# Mutating a minibinder against a Mesorhizobium CBS domain protein

The target was a CBS domain-containing protein from an unclassified Mesorhizobium.

Target sequence: MVTNVISAPPGASIADIVNLMMQHRINNVPIVDRERVVGIVTRTDLLRVLIRTTSKQGTTPPDDDLIRKAILAELQGQSWGGGDLIDVRVSDGVVELTGAIVDERQRKAAIVAAENVAGVGQVKDSLFLGTDPLSVRMVS

Starting binder sequence: SNEELELIYLLGLLIFSDDEKAKAFAEKFVKVKDEEGKEKFIDELEEKLDNDSEEEVFEWAMESLDELA

This is the structural model for those sequences.
Amino acid sequence: MVTNVISAPPGASIADIVNLMMQHRINNVPIVDRERVVGIVTRTDLLRVLIRTTSKQGTTPPDDDLIRKAILAELQGQSWGGGDLIDVRVSDGVVELTGAIVDERQRKAAIVAAENVAGVGQVKDSLFLGTDPLSVRMVS
Amino acid sequence: SNEELELIYLLGLLIFSDDEKAKAFAEKFVKVKDEEGKEKFIDELEEKLDNDSEEEVFEWAMESLDELA
Repeated sequence: MVTNVISAPPGASIADIVNLMMQHRINNVPIVDRERVVGIVTRTDLLRVLIRTTSKQGTTPPDDDLIRKAILAELQGQSWGGGDLIDVRVSDGVVELTGAIVDERQRKAAIVAAENVAGVGQVKDSLFLGTDPLSVRMVS
Repeated sequence: SNEELELIYLLGLLIFSDDEKAKAFAEKFVKVKDEEGKEKFIDELEEKLDNDSEEEVFEWAMESLDELA
């Protein structure tokens, strides 16, 4: 009999974790990132996640993670390279943009990018203008 | 699309180990619209799974979900 610790990476879907639980007859799945346990998911945790993804008010918005990924894709499509500097957090369709920008025009572009994604209800702007333009500008 | 109903059914199978119980659980669970009530239900379910028999938990769950619906 071969036994291994059954685990899932961060970002594993609910379906992936449910299938692991059924296949291996386990009630808990550790979430492991780069050989570190960063969390544990139980059967009831999955029910909680389903509530939060299915009970969003007033609309049929995408999963918060889908919204987050779509916003990141929009930001990475920007010619100014904003995806690396801006962190995106989504909870119940409320988006928070945090991190450094190097030009105030980037603030407006980031907000518009987030607002263009389906399911976004509100965008909180927690961006801040970064440091000395000379230290940020490489070549021109 | 009812992919989430299917997932709730599979979770019911993991909890109750019975096809008919899992179906009943999933059908009642999706009908509850009270999000706060659902959160409290899950907290109590977690505690009862540690302490009570599967049959007792199922009977409690059915009554509790009917009340929330």

However plausible they seem, all structures and binding effects described here were computed, not measured.

## Trial 1: F25Y and K38Y

F25Y with K38Y was predicted to be strongly deleterious. Binder F25, in helix 2, had rested on target L47, and binder K38, in helix 3, on target I51. The variant could not be placed reliably, so contacts offered no explanation. The starting design was retained.

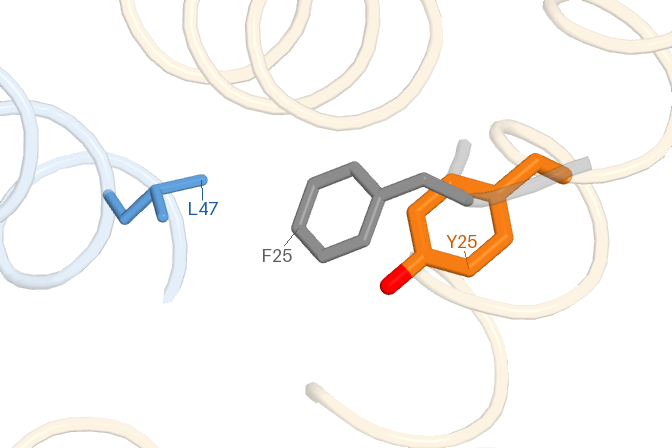
F25Y near target L47, overlaid on the earlier pose, with the old side chain gray, the new one orange and the target blue. Only one of the repeated predictions is pictured each time, with dashes for its possible hydrogen bonds; the description keeps to bonds found in a majority of the models.

## Trial 2: L14V and E35I

Computed binding went up with L14V and E35I. In helix 1, valine kept leucine's contacts with target M21, M22 and R43, though a backbone hydrogen bond to R43 disappeared. In helix 3, isoleucine grazed target I51 as well as S55, and binder L49 newly met target R43. The helices may have settled more snugly. Both mutations were carried forward.

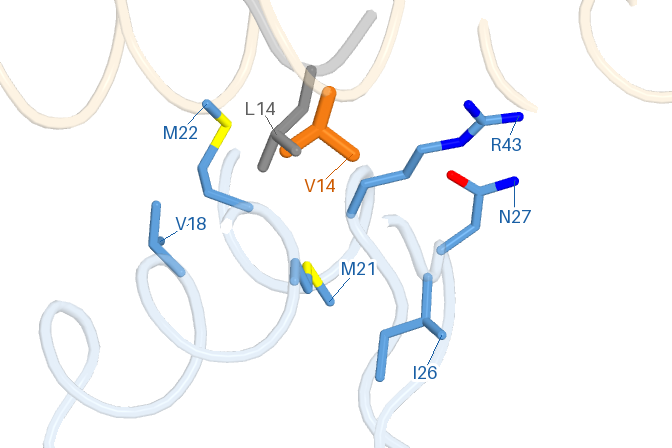
L14V among target V18, M21, M22, I26, N27 and R43.

## Trial 3: I15E and E39K

I15E and E39K had a negative predicted effect and were dropped. Binder E15, in helix 1, stayed against target R43 and added a salt bridge to it. In helix 3, however, lysine lost the bridge from binder E39 to target R52 and only brushed target I51. Placing a positive charge near arginine may have outweighed the new pairing.

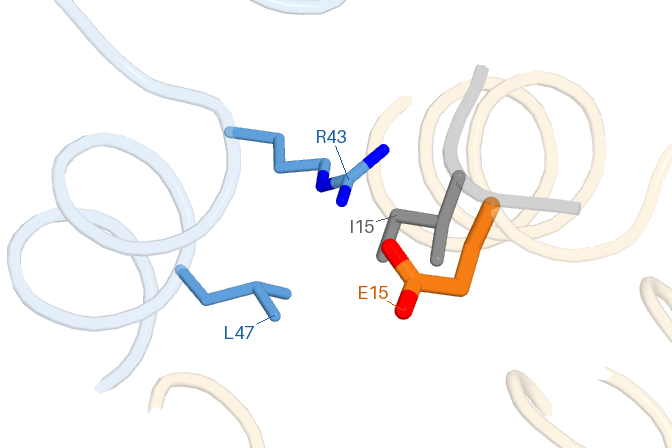
I15E beside target R43 and L47.

## Trial 4: L13S and D43K

With L13S and D43K, computed binding went down. Serine in helix 1 still touched target M22, but offered less nonpolar surface than leucine. In helix 3, binder D43's salt bridge to target R48 gave way to a glancing contact between like charges. Either change could have hurt, and neither was kept.

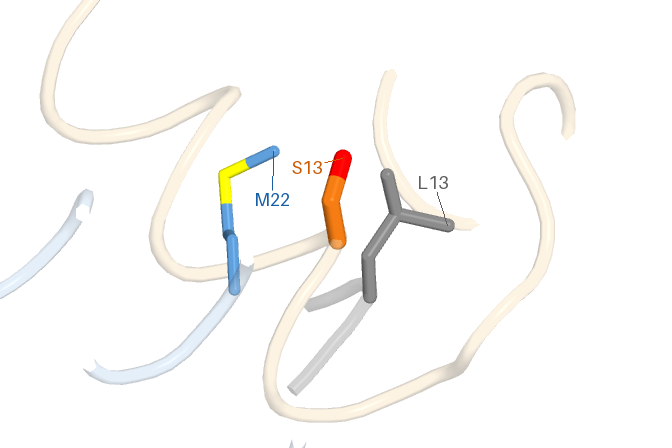
L13S next to target M22.

## Trial 5: L7F and L10I

The helix 1 pair L7F and L10I was predicted to be deleterious and was discarded. Phenylalanine kept target L50 but traded target A15 for I14 and V18, while isoleucine preserved contacts with target V18 and M22. Binder L11 lost target V18, and binder E4 its hydrogen bond to target T54, suggesting that the new shapes disturbed their neighbors.

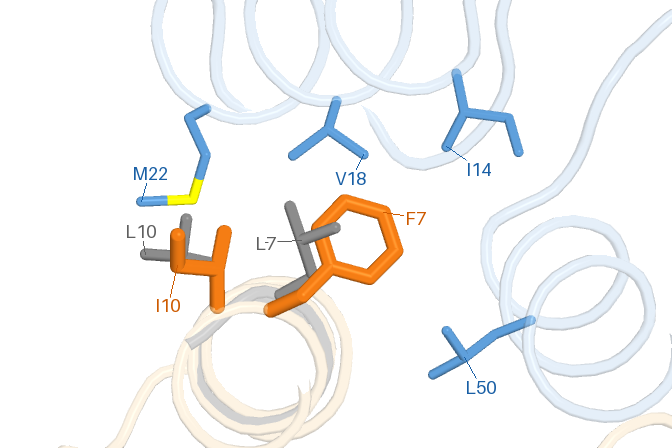
L7F and L10I with target I14, V18, M22 and L50, the old binder overlaid on the new pose.

## Trial 6: V14D and I42W

V14D and I42W sent computed binding sharply down, leaving no dependable pose. Binder V14 had lain against target M21, M22 and R43, and binder I42, in helix 3, against target T44, L47, R48 and I51. Burying a charge beside methionines or crowding the second site with tryptophan could each explain the drop. Both were set aside.

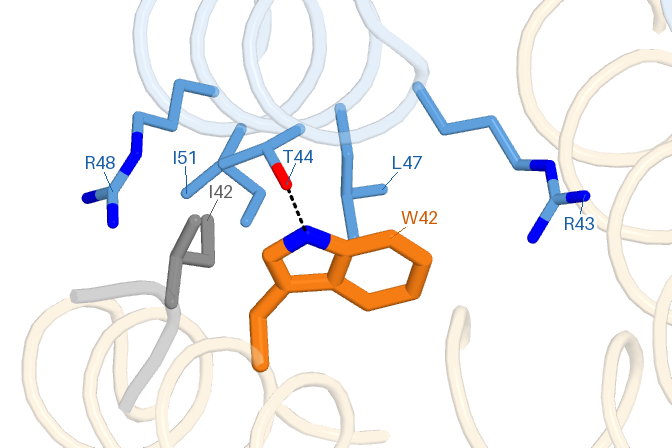
I42W amid target R43, T44, L47, R48 and I51.

## Trial 7: E4K and L11I

For E4K and L11I, both in helix 1, the predicted effect was negative. Lysine hydrogen-bonded to the backbone of target T53, replacing glutamate's bond to target T54. Binder L11 had reached target V18, R43, L46 and L47, whereas isoleucine met only target L46 and L50, and the binder shifted. Branching nearer the backbone may have fitted poorly here. The best design so far stood.

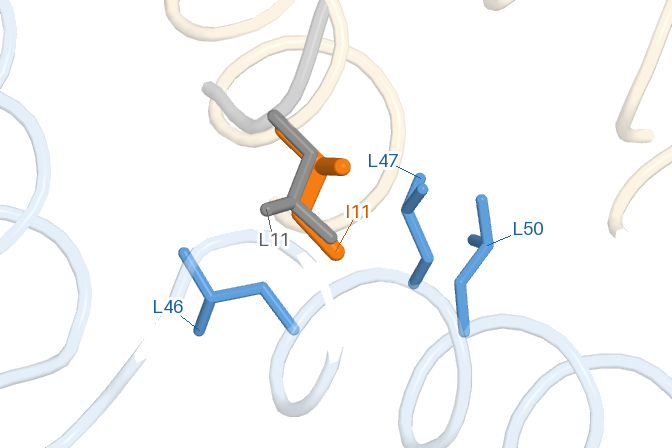
L11I with target L46, L47 and L50, the old binder overlaid on the new pose.

## Trial 8: L10I and E39W

L10I with E39W was predicted to be deleterious and went no further. Binder position 10 again kept its partners. Tryptophan lay on target R48 and I51, but gave up glutamate's salt bridge to target R52, a loss the ring's packing perhaps could not repay.

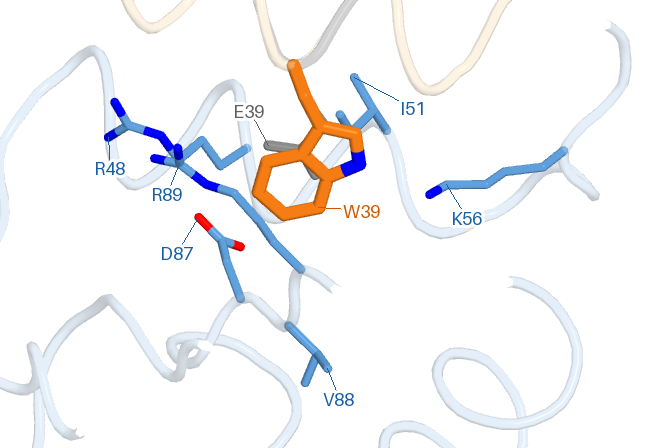
E39W with target R48, I51, K56, D87, V88 and R89, the old binder overlaid on the new pose.

## Trial 9: F25I and I42Y

F25I and I42Y had a large negative predicted effect and were rejected. Both original side chains had touched target L47, and no trustworthy arrangement emerged for the variant. Removing one ring and adding another elsewhere may have spoiled the fit around that leucine.

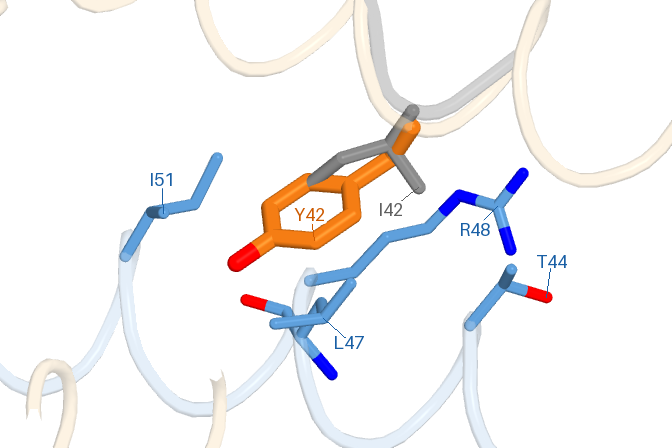
I42Y near target T44, L47, R48 and I51, overlaid on the earlier pose.

## Trial 10: L7K and I42E

After L7K and I42E, computed binding went far down, and the binder adopted a different pose. Lysine left target A15 and only skimmed target L50, T53 and T54. Glutamate abandoned the site around target L47 to hydrogen-bond with target T54 and S55. The original nonpolar contacts probably tolerated charge poorly. Neither mutation was kept.

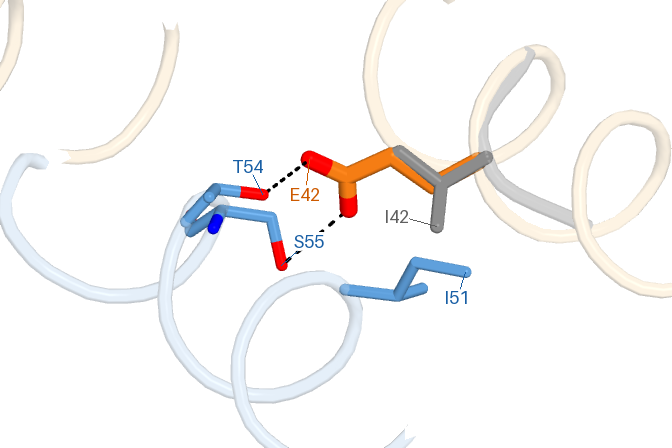
I42E with target I51, T54 and S55, the old binder overlaid on the new pose.

## Trial 11: L10K and I42V

L10K with I42V was predicted to be beneficial. Lysine retained contact with target V18 and M22 and added a hydrogen bond to target N19; its long carbon chain can pack while its tip seeks a polar partner. The smaller valine released target I51 but held T44, L47 and R48. Their contributions could not be separated, and both joined the best design so far.

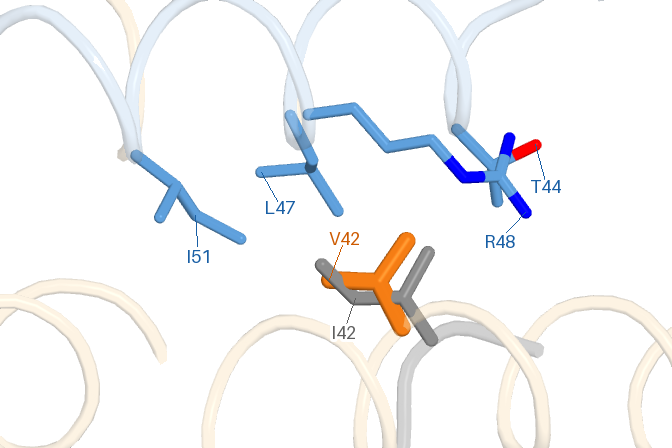
I42V among target T44, L47, R48 and I51.

## Trial 12: L11T and E46I

L11T and E46I were predicted to be severely deleterious and were discarded. No reliable pose was found, so only the old contacts gave clues. Threonine put a smaller, polar group where leucine had filled the site near target V18, L46 and L47. In helix 3, isoleucine could not reproduce binder E46's hydrogen bond to target T44 or its salt bridge to target R48.

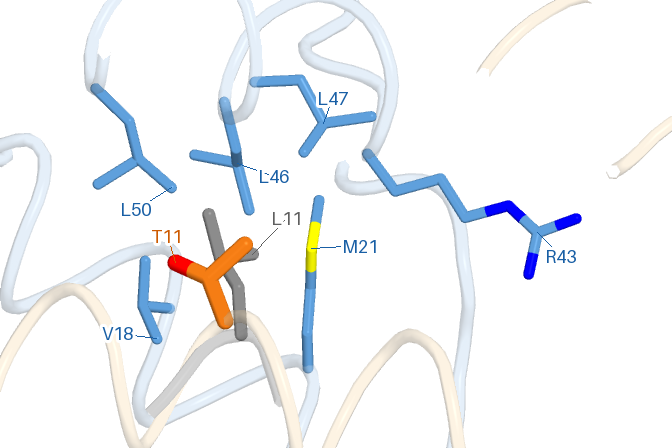
L11T amid target V18, M21, R43, L46, L47 and L50.

## Trial 13: I15D and K38Y

For I15D with K38Y, the predicted effect was strongly negative. Aspartate gained a salt bridge to target R43, and tyrosine reached target L47 as well as I51. Elsewhere, binder E39 lost target I51, and binder E46 lost its bridge to target R48. The local gains apparently came at the expense of helix 3's fit, and the pair was dropped.

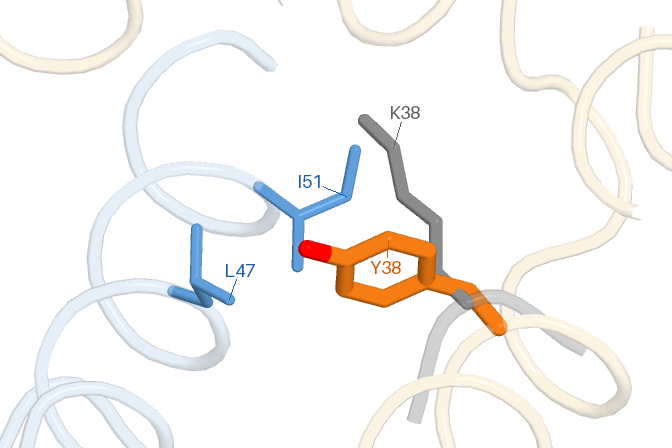
K38Y with target L47 and I51, the old binder overlaid on the new pose.

## Trial 14: E4D and E46L

E4D and E46L brought computed binding down and were not kept. Aspartate still touched target T54, and leucine target T44, but both hydrogen bonds vanished, along with the salt bridge to target R48. Packing alone seemed a poor substitute for these polar interactions.

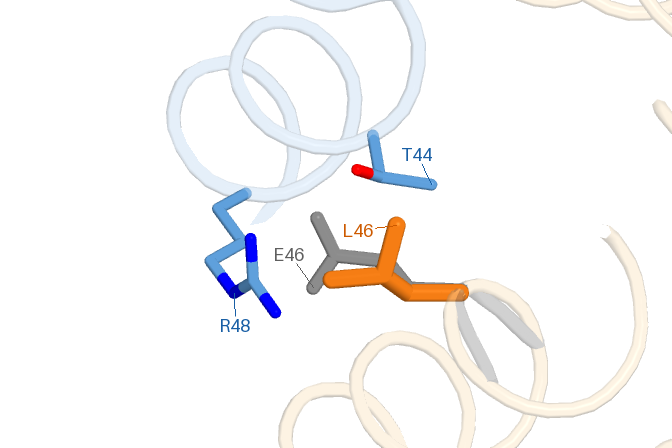
E46L with target T44 and R48, the old binder overlaid on the new pose.

## Trial 15: E4I and K10A

E4I with K10A was predicted to be neutral. Isoleucine leaned on target T54 without hydrogen-bonding, while alanine lost the bond to target N19 and scarcely reached target V18 and M22. The contacts did not explain why these losses were tolerated. The best design so far stayed unchanged.

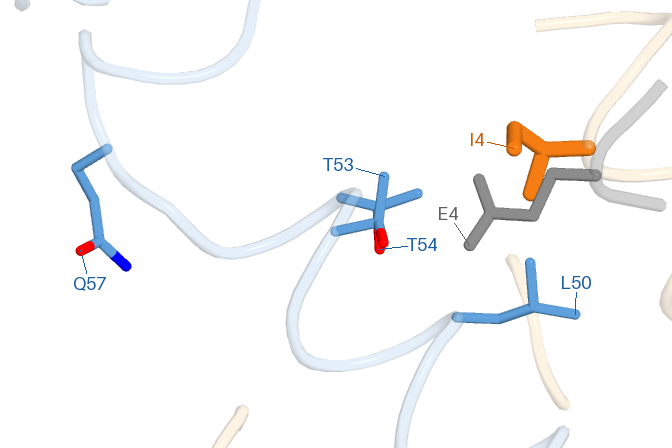
E4I near target L50, T53, T54 and Q57.

## Trial 16: E4I and E39L

E4I and E39L had a positive predicted effect, and both were kept. Isoleucine again rested on target T54. Binder E39 by now touched only target I51, without its earlier salt bridge, whereas leucine spanned target R48, I51 and R52. Leucine plausibly suited the nonpolar stems of those arginines, although it was not tested alone.

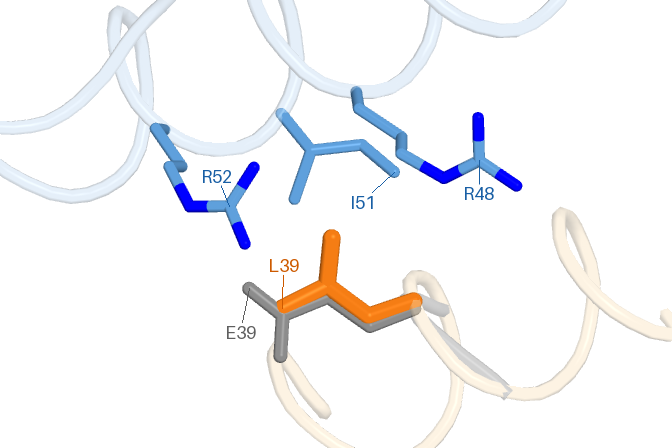
E39L with target R48, I51 and R52, the old binder overlaid on the new pose.

## Trial 17: L11I and V14E

With L11I and V14E, computed binding went down. Isoleucine lost leucine's contact with target R43. Binder E14 made a backbone hydrogen bond to that arginine but no longer touched target M22. Poorer packing along helix 1 was a likely cause, and the pair was rejected.

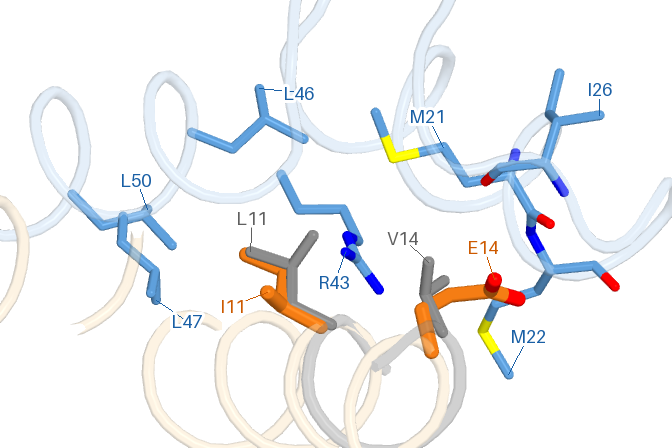
L11I and V14E among target M21, M22, I26, R43, L46, L47 and L50.

## Trial 18: L7F and D43E

L7F with D43E was predicted to be deleterious and was set aside. Phenylalanine lacked leucine's contact with target V18, and binder K10 lost its hydrogen bond to target N19. Glutamate kept aspartate's charge but not its salt bridge to target R48, suggesting that side-chain length mattered too.

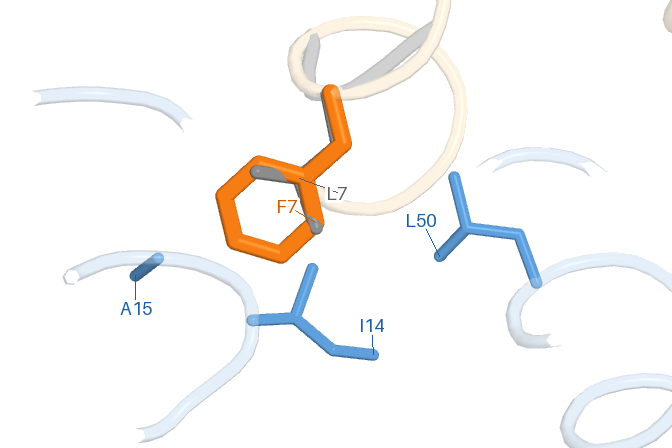
L7F with target I14, A15 and L50, the old binder overlaid on the new pose.

## The final design

The best design overall came from trial 16 and carried E4I, L10K, L14V, E35I, E39L and I42V. Its interface was modelled with confidence, and its predicted binding was far better than that of the starting design.

Final binder sequence: SNEILELIYKLGLVIFSDDEKAKAFAEKFVKVKDIEGKLKFVDELEEKLDNDSEEEVFEWAMESLDELA

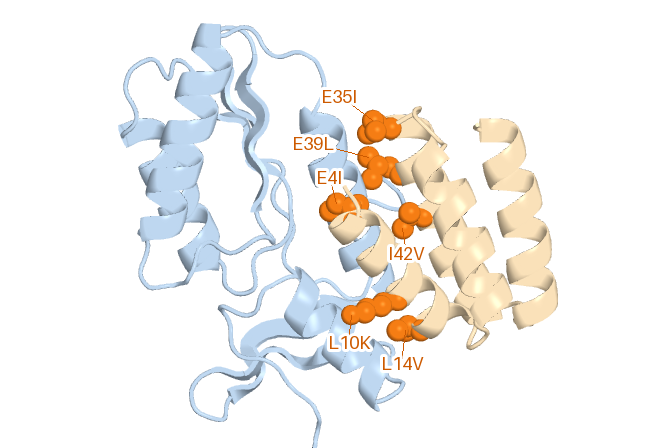
The final complex, with the target pale blue, the binder pale orange and side chains that differ from the start as orange spheres.

## What this target wants from a binder

The predictions favored a nonpolar core of modestly sized side chains. In helix 1, binder L7, L11 and V14 covered target A15, V18, M21, M22, L46, L47 and L50. Binder L39 and V42 lay along the target helix from T44 to R52, joined by the rings of binder F25 and F29 around target L47. Binder I4 and I35 extended the packing to target T54 and S55.

Around this core, the favored polar groups were binder D43 and E46, both paired with target R48, and binder K10, which reached target N19 but appeared less essential.

Because mutations came in pairs, the lessons for single positions remain inferences. The predictions disfavored variants with charge at binder positions 7, 14 or 42, large rings at 7, 39 or 42, or replacements for binder L11, F25, D43 or E46. They also favored keeping binder I15 over an acid facing target R43: a new salt bridge was no guarantee of better predicted binding when existing contacts were lost.